Interviewer: Which surface of the target does this binder cover?

Designer: The target is a YcfA-like protein from Bacillota, and the binder, a nanobody, covers the end of its last helix and part of its first. Every structure and effect discussed here comes from computational prediction rather than measurement.

Interviewer: Here is the target: MLLGKWDKLIRDILSENKNLRFDDLSKALIKMGYKEYQPKSGGSHYTYRKEKCMPITLPKQQPMNKAYIELVSNAVKQYLETEG

And here is the starting nanobody: QVQLQESGGGLVQAGGSLRLSCAASGGTSSIIFMGWFRQAPGKEREFVAASHWRVDLTYYADSVRGRFTISRDNAKNTVYLEMNSLKPEDTAVYYCAARTRPKGRASDTSAYDFWGQGTQVTVSS

Predicted structure:
Amino acid sequence: MLLGKWDKLIRDILSENKNLRFDDLSKALIKMGYKEYQPKSGGSHYTYRKEKCMPITLPKQQPMNKAYIELVSNAVKQYLETEG
Amino acid sequence: QVQLQESGGGLVQAGGSLRLSCAASGGTSSIIFMGWFRQAPGKEREFVAASHWRVDLTYYADSVRGRFTISRDNAKNTVYLEMNSLKPEDTAVYYCAARTRPKGRASDTSAYDFWGQGTQVTVSS
Repeated sequence: MLLGKWDKLIRDILSENKNLRFDDLSKALIKMGYKEYQPKSGGSHYTYRKEKCMPITLPKQQPMNKAYIELVSNAVKQYLETEG
Repeated sequence: QVQLQESGGGLVQAGGSLRLSCAASGGTSSIIFMGWFRQAPGKEREFVAASHWRVDLTYYADSVRGRFTISRDNAKNTVYLEMNSLKPEDTAVYYCAARTRPKGRASDTSAYDFWGQGTQVTVSS
């Protein structure tokens, strides 16, 4: 069974790979159904919202702070358990 | 459809270890989660552990966390339950289950649509 890009991204996030970038986390959230909102004027944080889920806020930074990777990892776990 | 066959049950002394296997056949590409449940005489079937079929995501009942380990071998379409530090209260028929539809929590019995026939585990004091 061949590994798809989505399956690889999921595994990287679940393992909390420290080389994950903002774009990786953003792409995962969007694919899981979160809507992306731009930072307010002068801000650096993007907000991701999904019905019945806690909002997730990510800064556009590199390296990505572990705390943000953990937030997205938790969202991936919830998604995989309930949605697939 | 999906067919499940448990093996590895038996009699073991308290403090001992046992490894259960569950081989899946038919329709296995549709499996999302594989799980282990158990039922002691006179009790309701209860959740033990579950593993996502494609990624390393696992769940455990509080009563077995730290003592039991679920793992999978996708090449063999098999899930395993390694049970360590066994206690008399772990005595039960252990059932393998598969979930092929996205719904509910990994611990919800109703989320699983295919079941094995069970294997007896008896832990003597």

Counting sequentially along each chain, without antibody numbering, what touches what?

Designer: The nanobody's F33 in CDR1, and H52, L57 and Y59 in CDR2, gather around the target's K77, L80 and E81. Its R54 and V55 reach the first helix, while CDR3 lies along target residues E81 to E83. This design is our reference until a variant beats it.

Interviewer: Does Y59R make the binder stickier?

Designer: No, it is predicted to be about equally sticky. Tyrosine rests against the target's E81, and arginine keeps that contact and adds a salt bridge. Exposed charge pairs often gain little over contact with water, which may apply here.

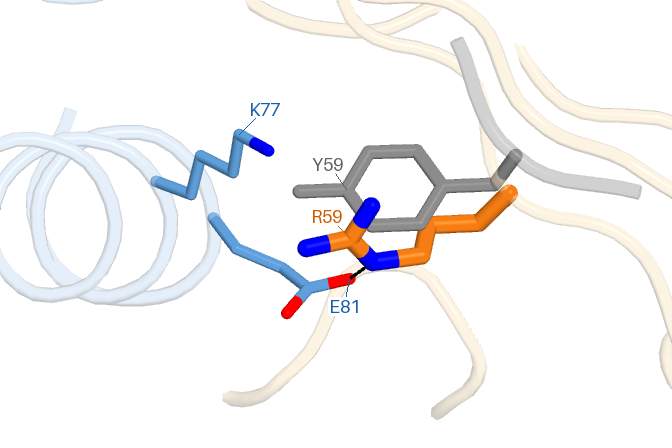
Y59R near target K77 and E81, with the old side chain gray, the new one orange and target residues blue. In every panel, a dashed line is a polar contact in that particular model; the text follows the consensus of the predictions, so the two can differ.

Interviewer: How does P102V stack up against the reference?

Designer: Roughly level in predicted binding. Proline, in CDR3, touches the target's E83, and valine touches T82 as well, to no evident benefit. We keep proline.

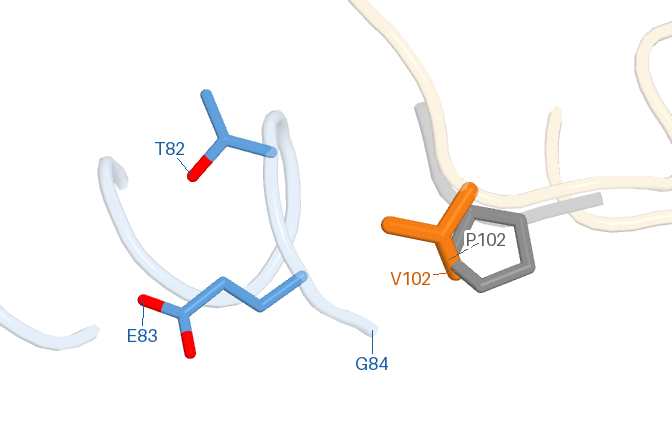
P102V beside target T82, E83 and G84.

Interviewer: Does F33G weaken or strengthen the grip?

Designer: It weakens the predicted grip, and no reliable pose emerges. Phenylalanine lies against the target's L80 and E81, so removing its ring probably leaves a hollow there.

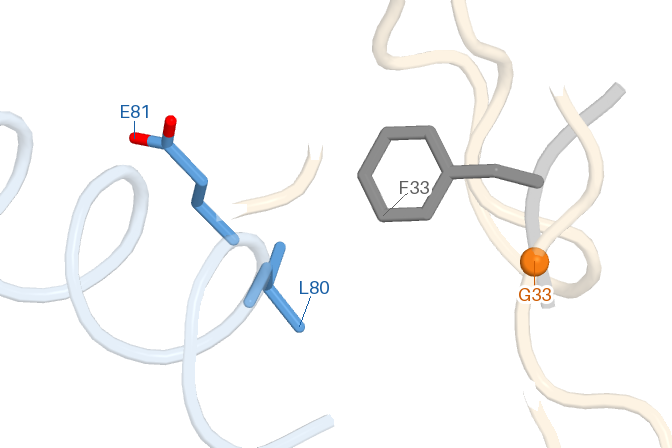
F33G beside target L80 and E81.

Interviewer: What happens to affinity with L57K/P102L?

Designer: Predicted affinity falls sharply, with no trustworthy placement of the binder. Lysine replaces a leucine nestled against the target's K77 and L80, so charge repulsion is plausible, but I cannot separate that from the swap at 102.

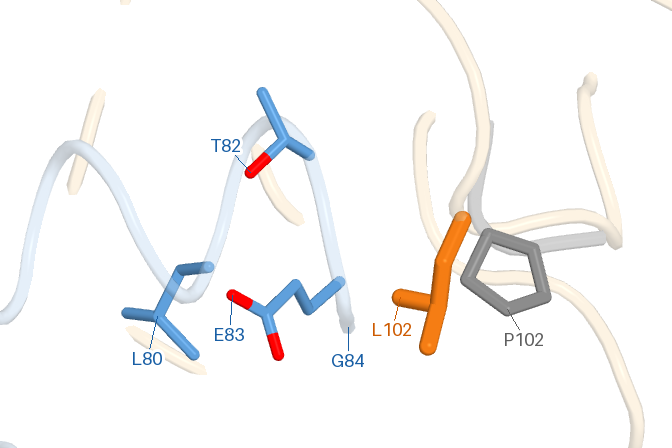
P102L near target L80, T82, E83 and G84, with the variant laid onto the earlier design's pose.

Interviewer: What would you expect from F33Y/Y59D?

Designer: Probably weaker binding, and the pose is uncertain. Both original rings touch the target's E81. Aspartate could repel it, or the added hydroxyl at 33 could fit poorly.

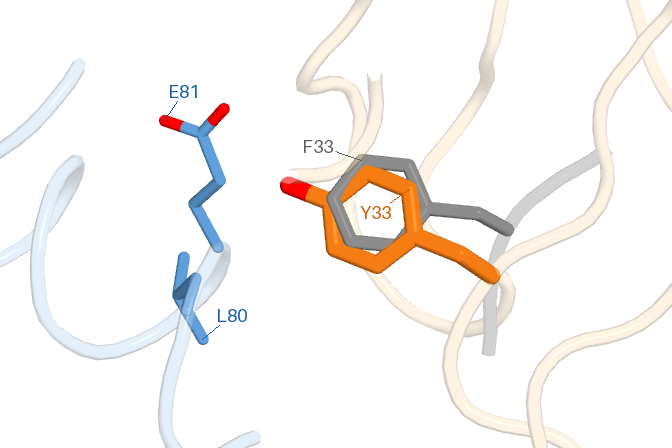
F33Y beside target L80 and E81.

Interviewer: How does H52R change affinity?

Designer: It is predicted to lower it. Histidine sits against the target's L80, where a long, charged arginine may be hard to accommodate, though there is no dependable pose to check.

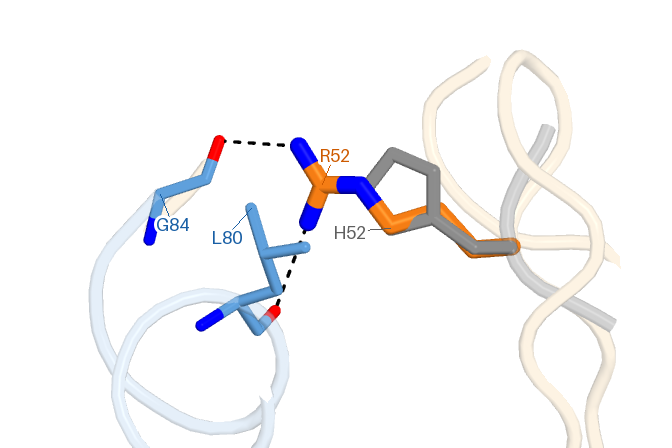
H52R near target L80 and G84.

Interviewer: Is H52F/Y59R any stickier?

Designer: No, it is modelled as less sticky, without a settled pose. Y59R alone is neutral, so suspicion falls on H52F. Histidine's compact size or polarity may matter beside the target's L80.

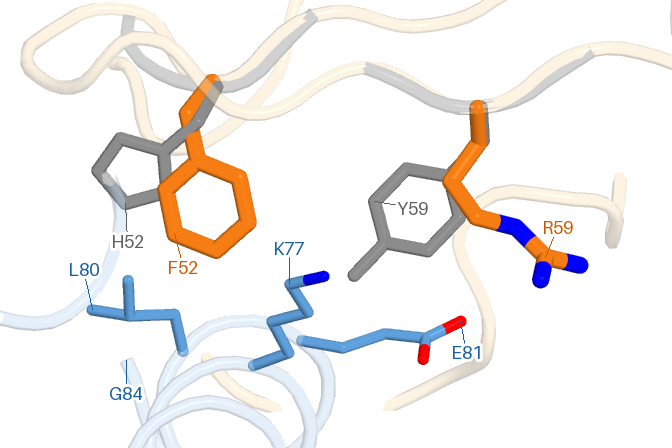
H52F/Y59R near target K77, L80, E81 and G84, with the variant laid onto the earlier design's pose.

Interviewer: Where does P102Y/R105W stand against the reference?

Designer: Behind it in predicted binding. Two large rings replace CDR3 residues that touch the target's E83 and E81. Crowding or the lost positive charge could be responsible, but the structure is too uncertain to say.

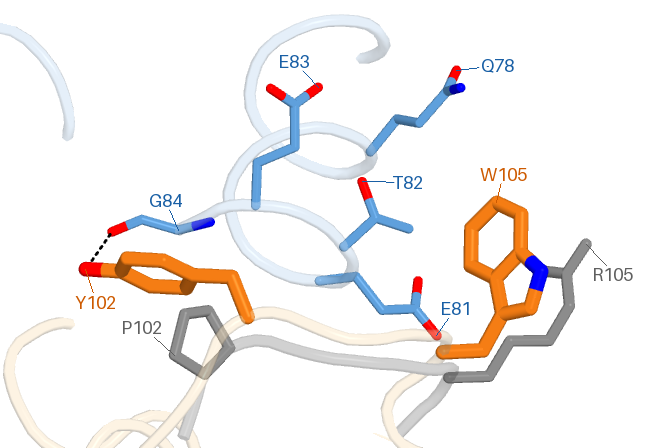
P102Y/R105W near target Q78 and E81 through G84.

Interviewer: Does F33W/L57Y loosen or tighten the grip?

Designer: It tightens the predicted grip and becomes the reference. Tryptophan keeps the contact with the target's L80 but gives up E81. Tyrosine retains leucine's contacts with K77 and L80, reaches L14 and E81, and hydrogen-bonds to E81.

The pose shifts too. The binder's R99 moves its hydrogen bond from the backbone of E81 to that of G84, and G104 gains a backbone bond with E83, while P102 leaves E83 and A106 loses its original bond to E81. Larger rings may fill this surface better, though neither swap can take sole credit.

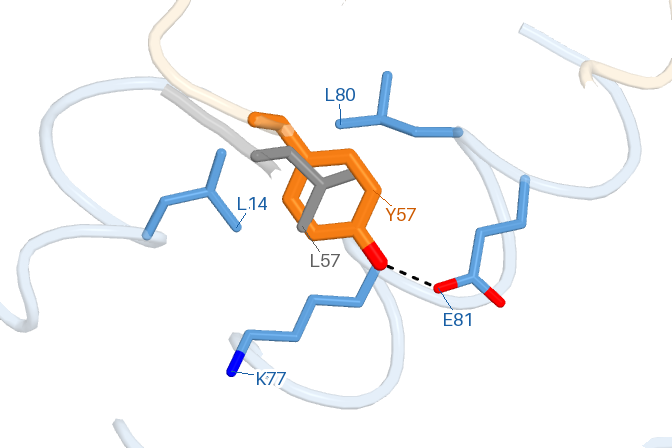
L57Y among target L14, K77, L80 and E81.

Interviewer: What happens to affinity when A106V is added?

Designer: Computed affinity rises, so we carry it forward. Both residues at this CDR3 position lie against the target's E81 and bond with it backbone to backbone, and valine may simply fit more snugly. The binder's W33 gains a hydrogen bond to the backbone of L80, although the R99 bond to G84, the G104 bond to E83 and an R105 contact with T82 disappear.

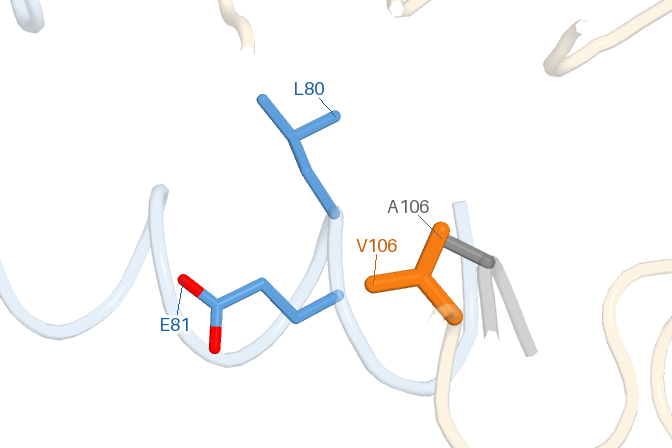
A106V beside target L80 and E81.

Interviewer: What would you expect Y57W/P102K to do?

Designer: Probably weaken binding greatly, leaving no credible pose. Tryptophan is bulkier and lacks tyrosine's hydroxyl for bonding to the target's E81, but the lysine could also contribute.

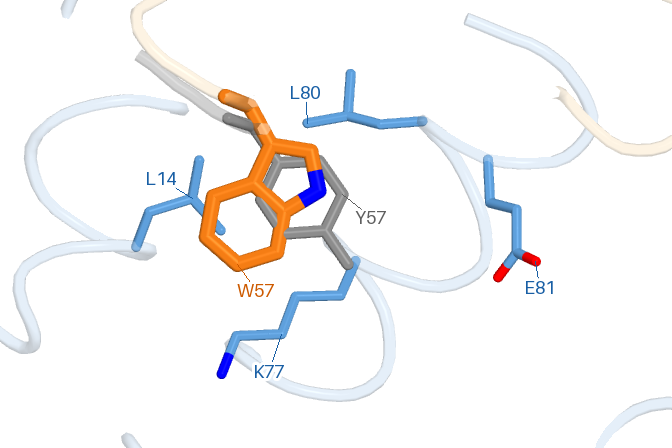
Y57W among target L14, K77, L80 and E81.

Interviewer: How does R54K affect affinity?

Designer: Predicted affinity is essentially unchanged, and arginine stays. It touches the target's D7 and forms a salt bridge with it. Lysine touches D7 and M1 without that bridge, which suggests the bridge is dispensable.

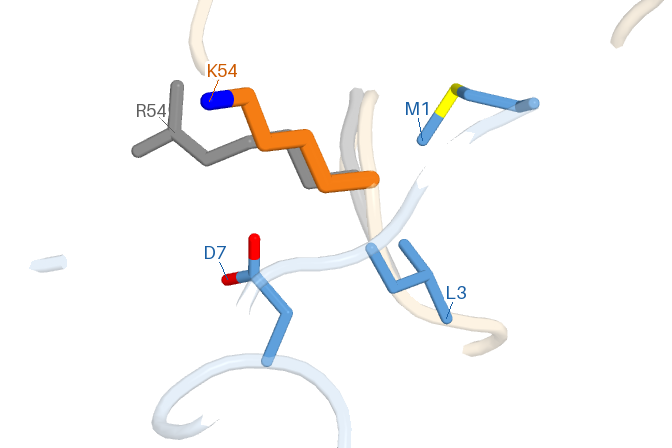
R54K near target M1, L3 and D7.

Interviewer: Does R54G make it stickier?

Designer: No, less sticky in the prediction. Contact with the target's D7 is lost, and a new backbone hydrogen bond to its R11, which the binder's V55 now also touches, does not compensate. Given the lysine result, a long, positive side chain seems useful here. Glycine may also loosen the loop.

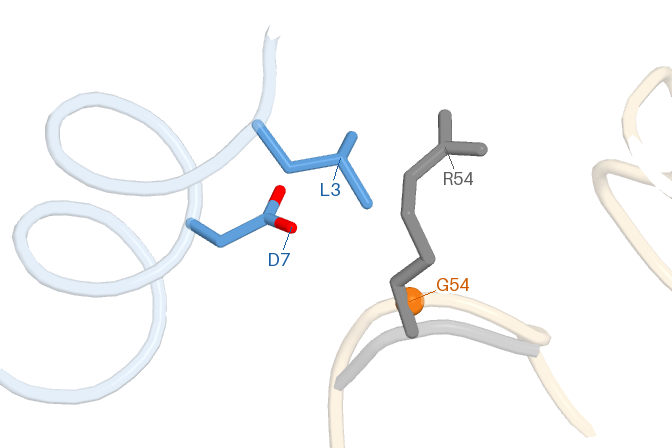
R54G near target L3 and D7.

Interviewer: How does H52D/Y57V compare with the reference?

Designer: Far behind on predicted binding, with no clear pose. Aspartate puts a charge where histidine meets the target's greasy L80, and valine is probably too short to span K77, L80 and E81 as tyrosine does. Either could hurt.

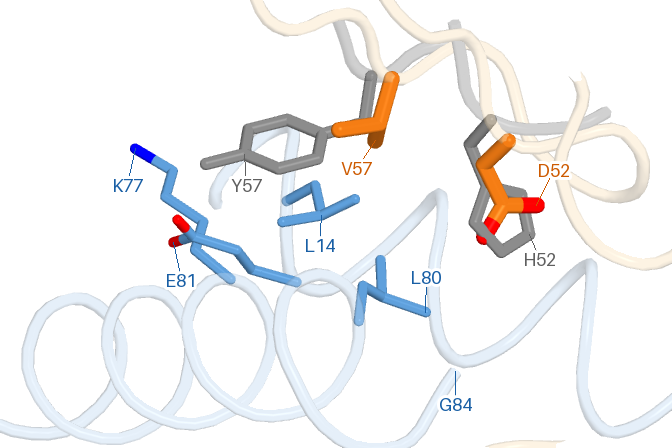
H52D/Y57V near target L14, K77, L80, E81 and G84.

Interviewer: Does Y57E/R99H strengthen or weaken the hold?

Designer: It greatly weakens the modelled hold, and the binder cannot be placed reliably. Glutamate would face the target's E81 with a like charge, while histidine may not reach the T82 backbone, to which R99 bonds in the reference. Their shares are unknown.

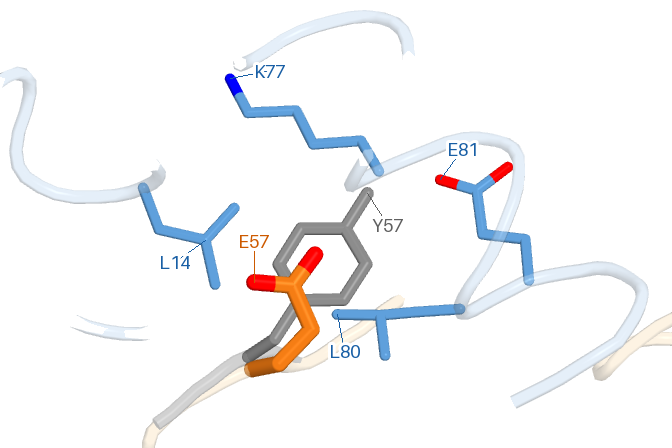
Y57E near target L14, K77, L80 and E81, with the variant laid onto the earlier design's pose.

Interviewer: What becomes of affinity with W33Y/R99K?

Designer: Predicted affinity falls. Tyrosine preserves tryptophan's contact and hydrogen bond with the target's L80, but not its bond to the G84 backbone. Lysine loses arginine's bond to T82 and finds no lasting partner. Both losses lie at the helix end, so backbone bonds there may matter.

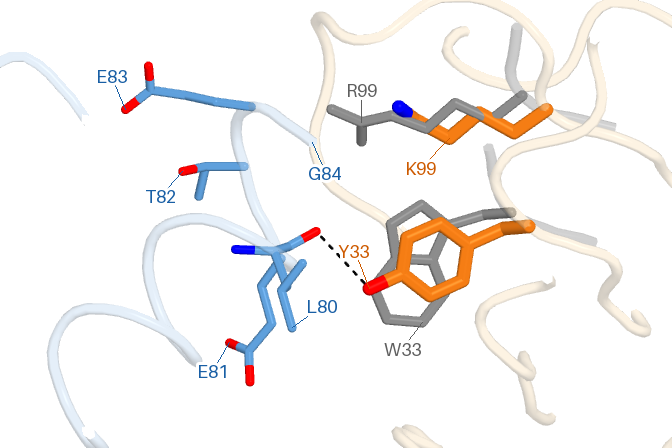
W33Y/R99K beside target L80 through G84.

Interviewer: What would you expect of Y57F?

Designer: Probably weaker binding. Phenylalanine still covers the target's K77, L80 and E81, and touches L14 too, but cannot hydrogen-bond to E81. Only the hydroxyl is removed, which is good evidence that this bond contributes.

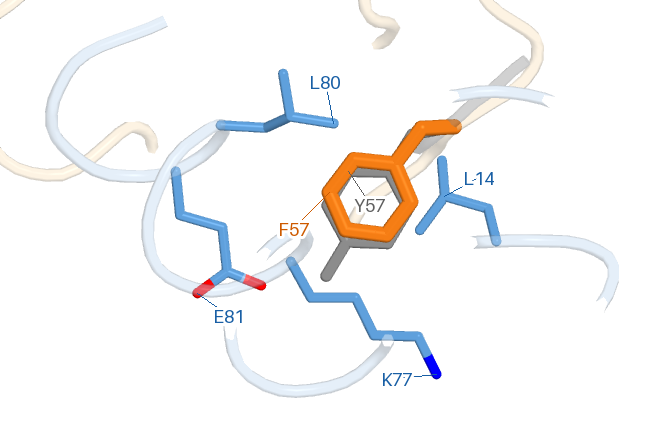
Y57F among target L14, K77, L80 and E81.

Interviewer: How does Y59K/V106I change affinity?

Designer: It raises predicted affinity, and both swaps are kept. Lysine maintains tyrosine's contact with the target's E81 and adds a salt bridge, while isoleucine preserves valine's contact and backbone bond there. The binder's R99 regains its bond to G84, which P102 now touches. Arginine's similar bridge from 59 brings no gain in the starting design, so I would not assume lysine explains this.

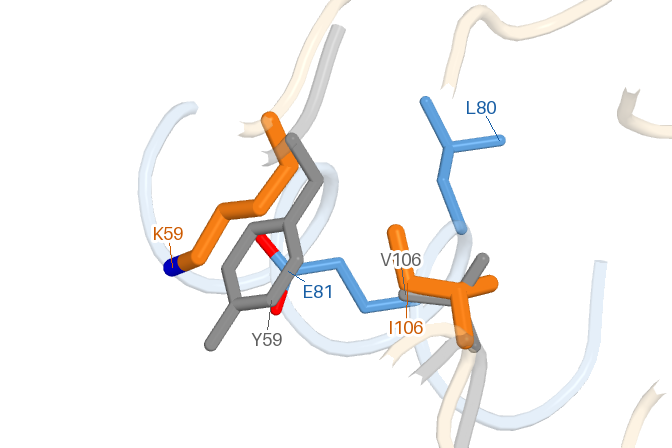
Y59K/V106I beside target L80 and E81.

Interviewer: Which design comes out best overall?

Designer: The one carrying F33W/L57Y/Y59K/A106I. It is predicted to bind far better than the start, with moderate confidence in the modelled interface.

Its sequence is: QVQLQESGGGLVQAGGSLRLSCAASGGTSSIIWMGWFRQAPGKEREFVAASHWRVDYTKYADSVRGRFTISRDNAKNTVYLEMNSLKPEDTAVYYCAARTRPKGRISDTSAYDFWGQGTQVTVSS

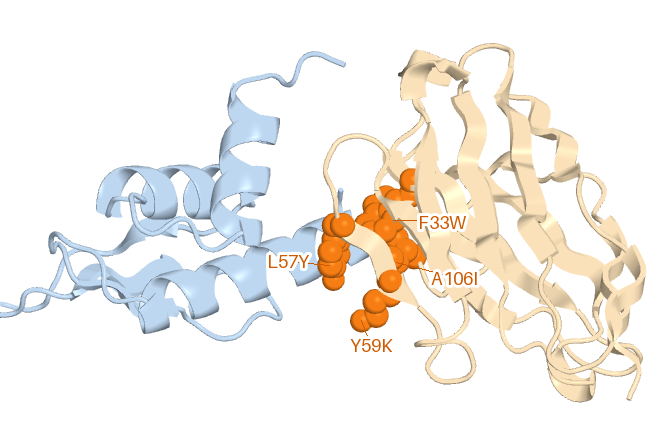
The final complex, with the target pale blue, the binder pale orange and side chains that differ from the start as orange spheres.

Interviewer: So what does this target want from a binder?

Designer: The predictions favor a close fit around the target's L80 and E81, plus hydrogen bonds to the backbone where that helix ends. On the binder, that means tyrosine at 57, whose ring covers the helix while its hydroxyl bonds to E81, and a large aromatic at 33, with tryptophan bonding to L80 and G84. They also favor a branched hydrophobic residue at 106, arginine at 99 to reach T82 and G84, histidine at 52, and arginine or lysine at 54 beside D7. Lysine at 59 suits E81, though its own contribution is unresolved.

They disfavor glycine at 33 or 54, arginine at 52 and losing the hydroxyl at 57. On the weaker evidence of paired swaps, also avoid charges at 57, acids at 52 or 59, phenylalanine at 52 and large side chains at 102.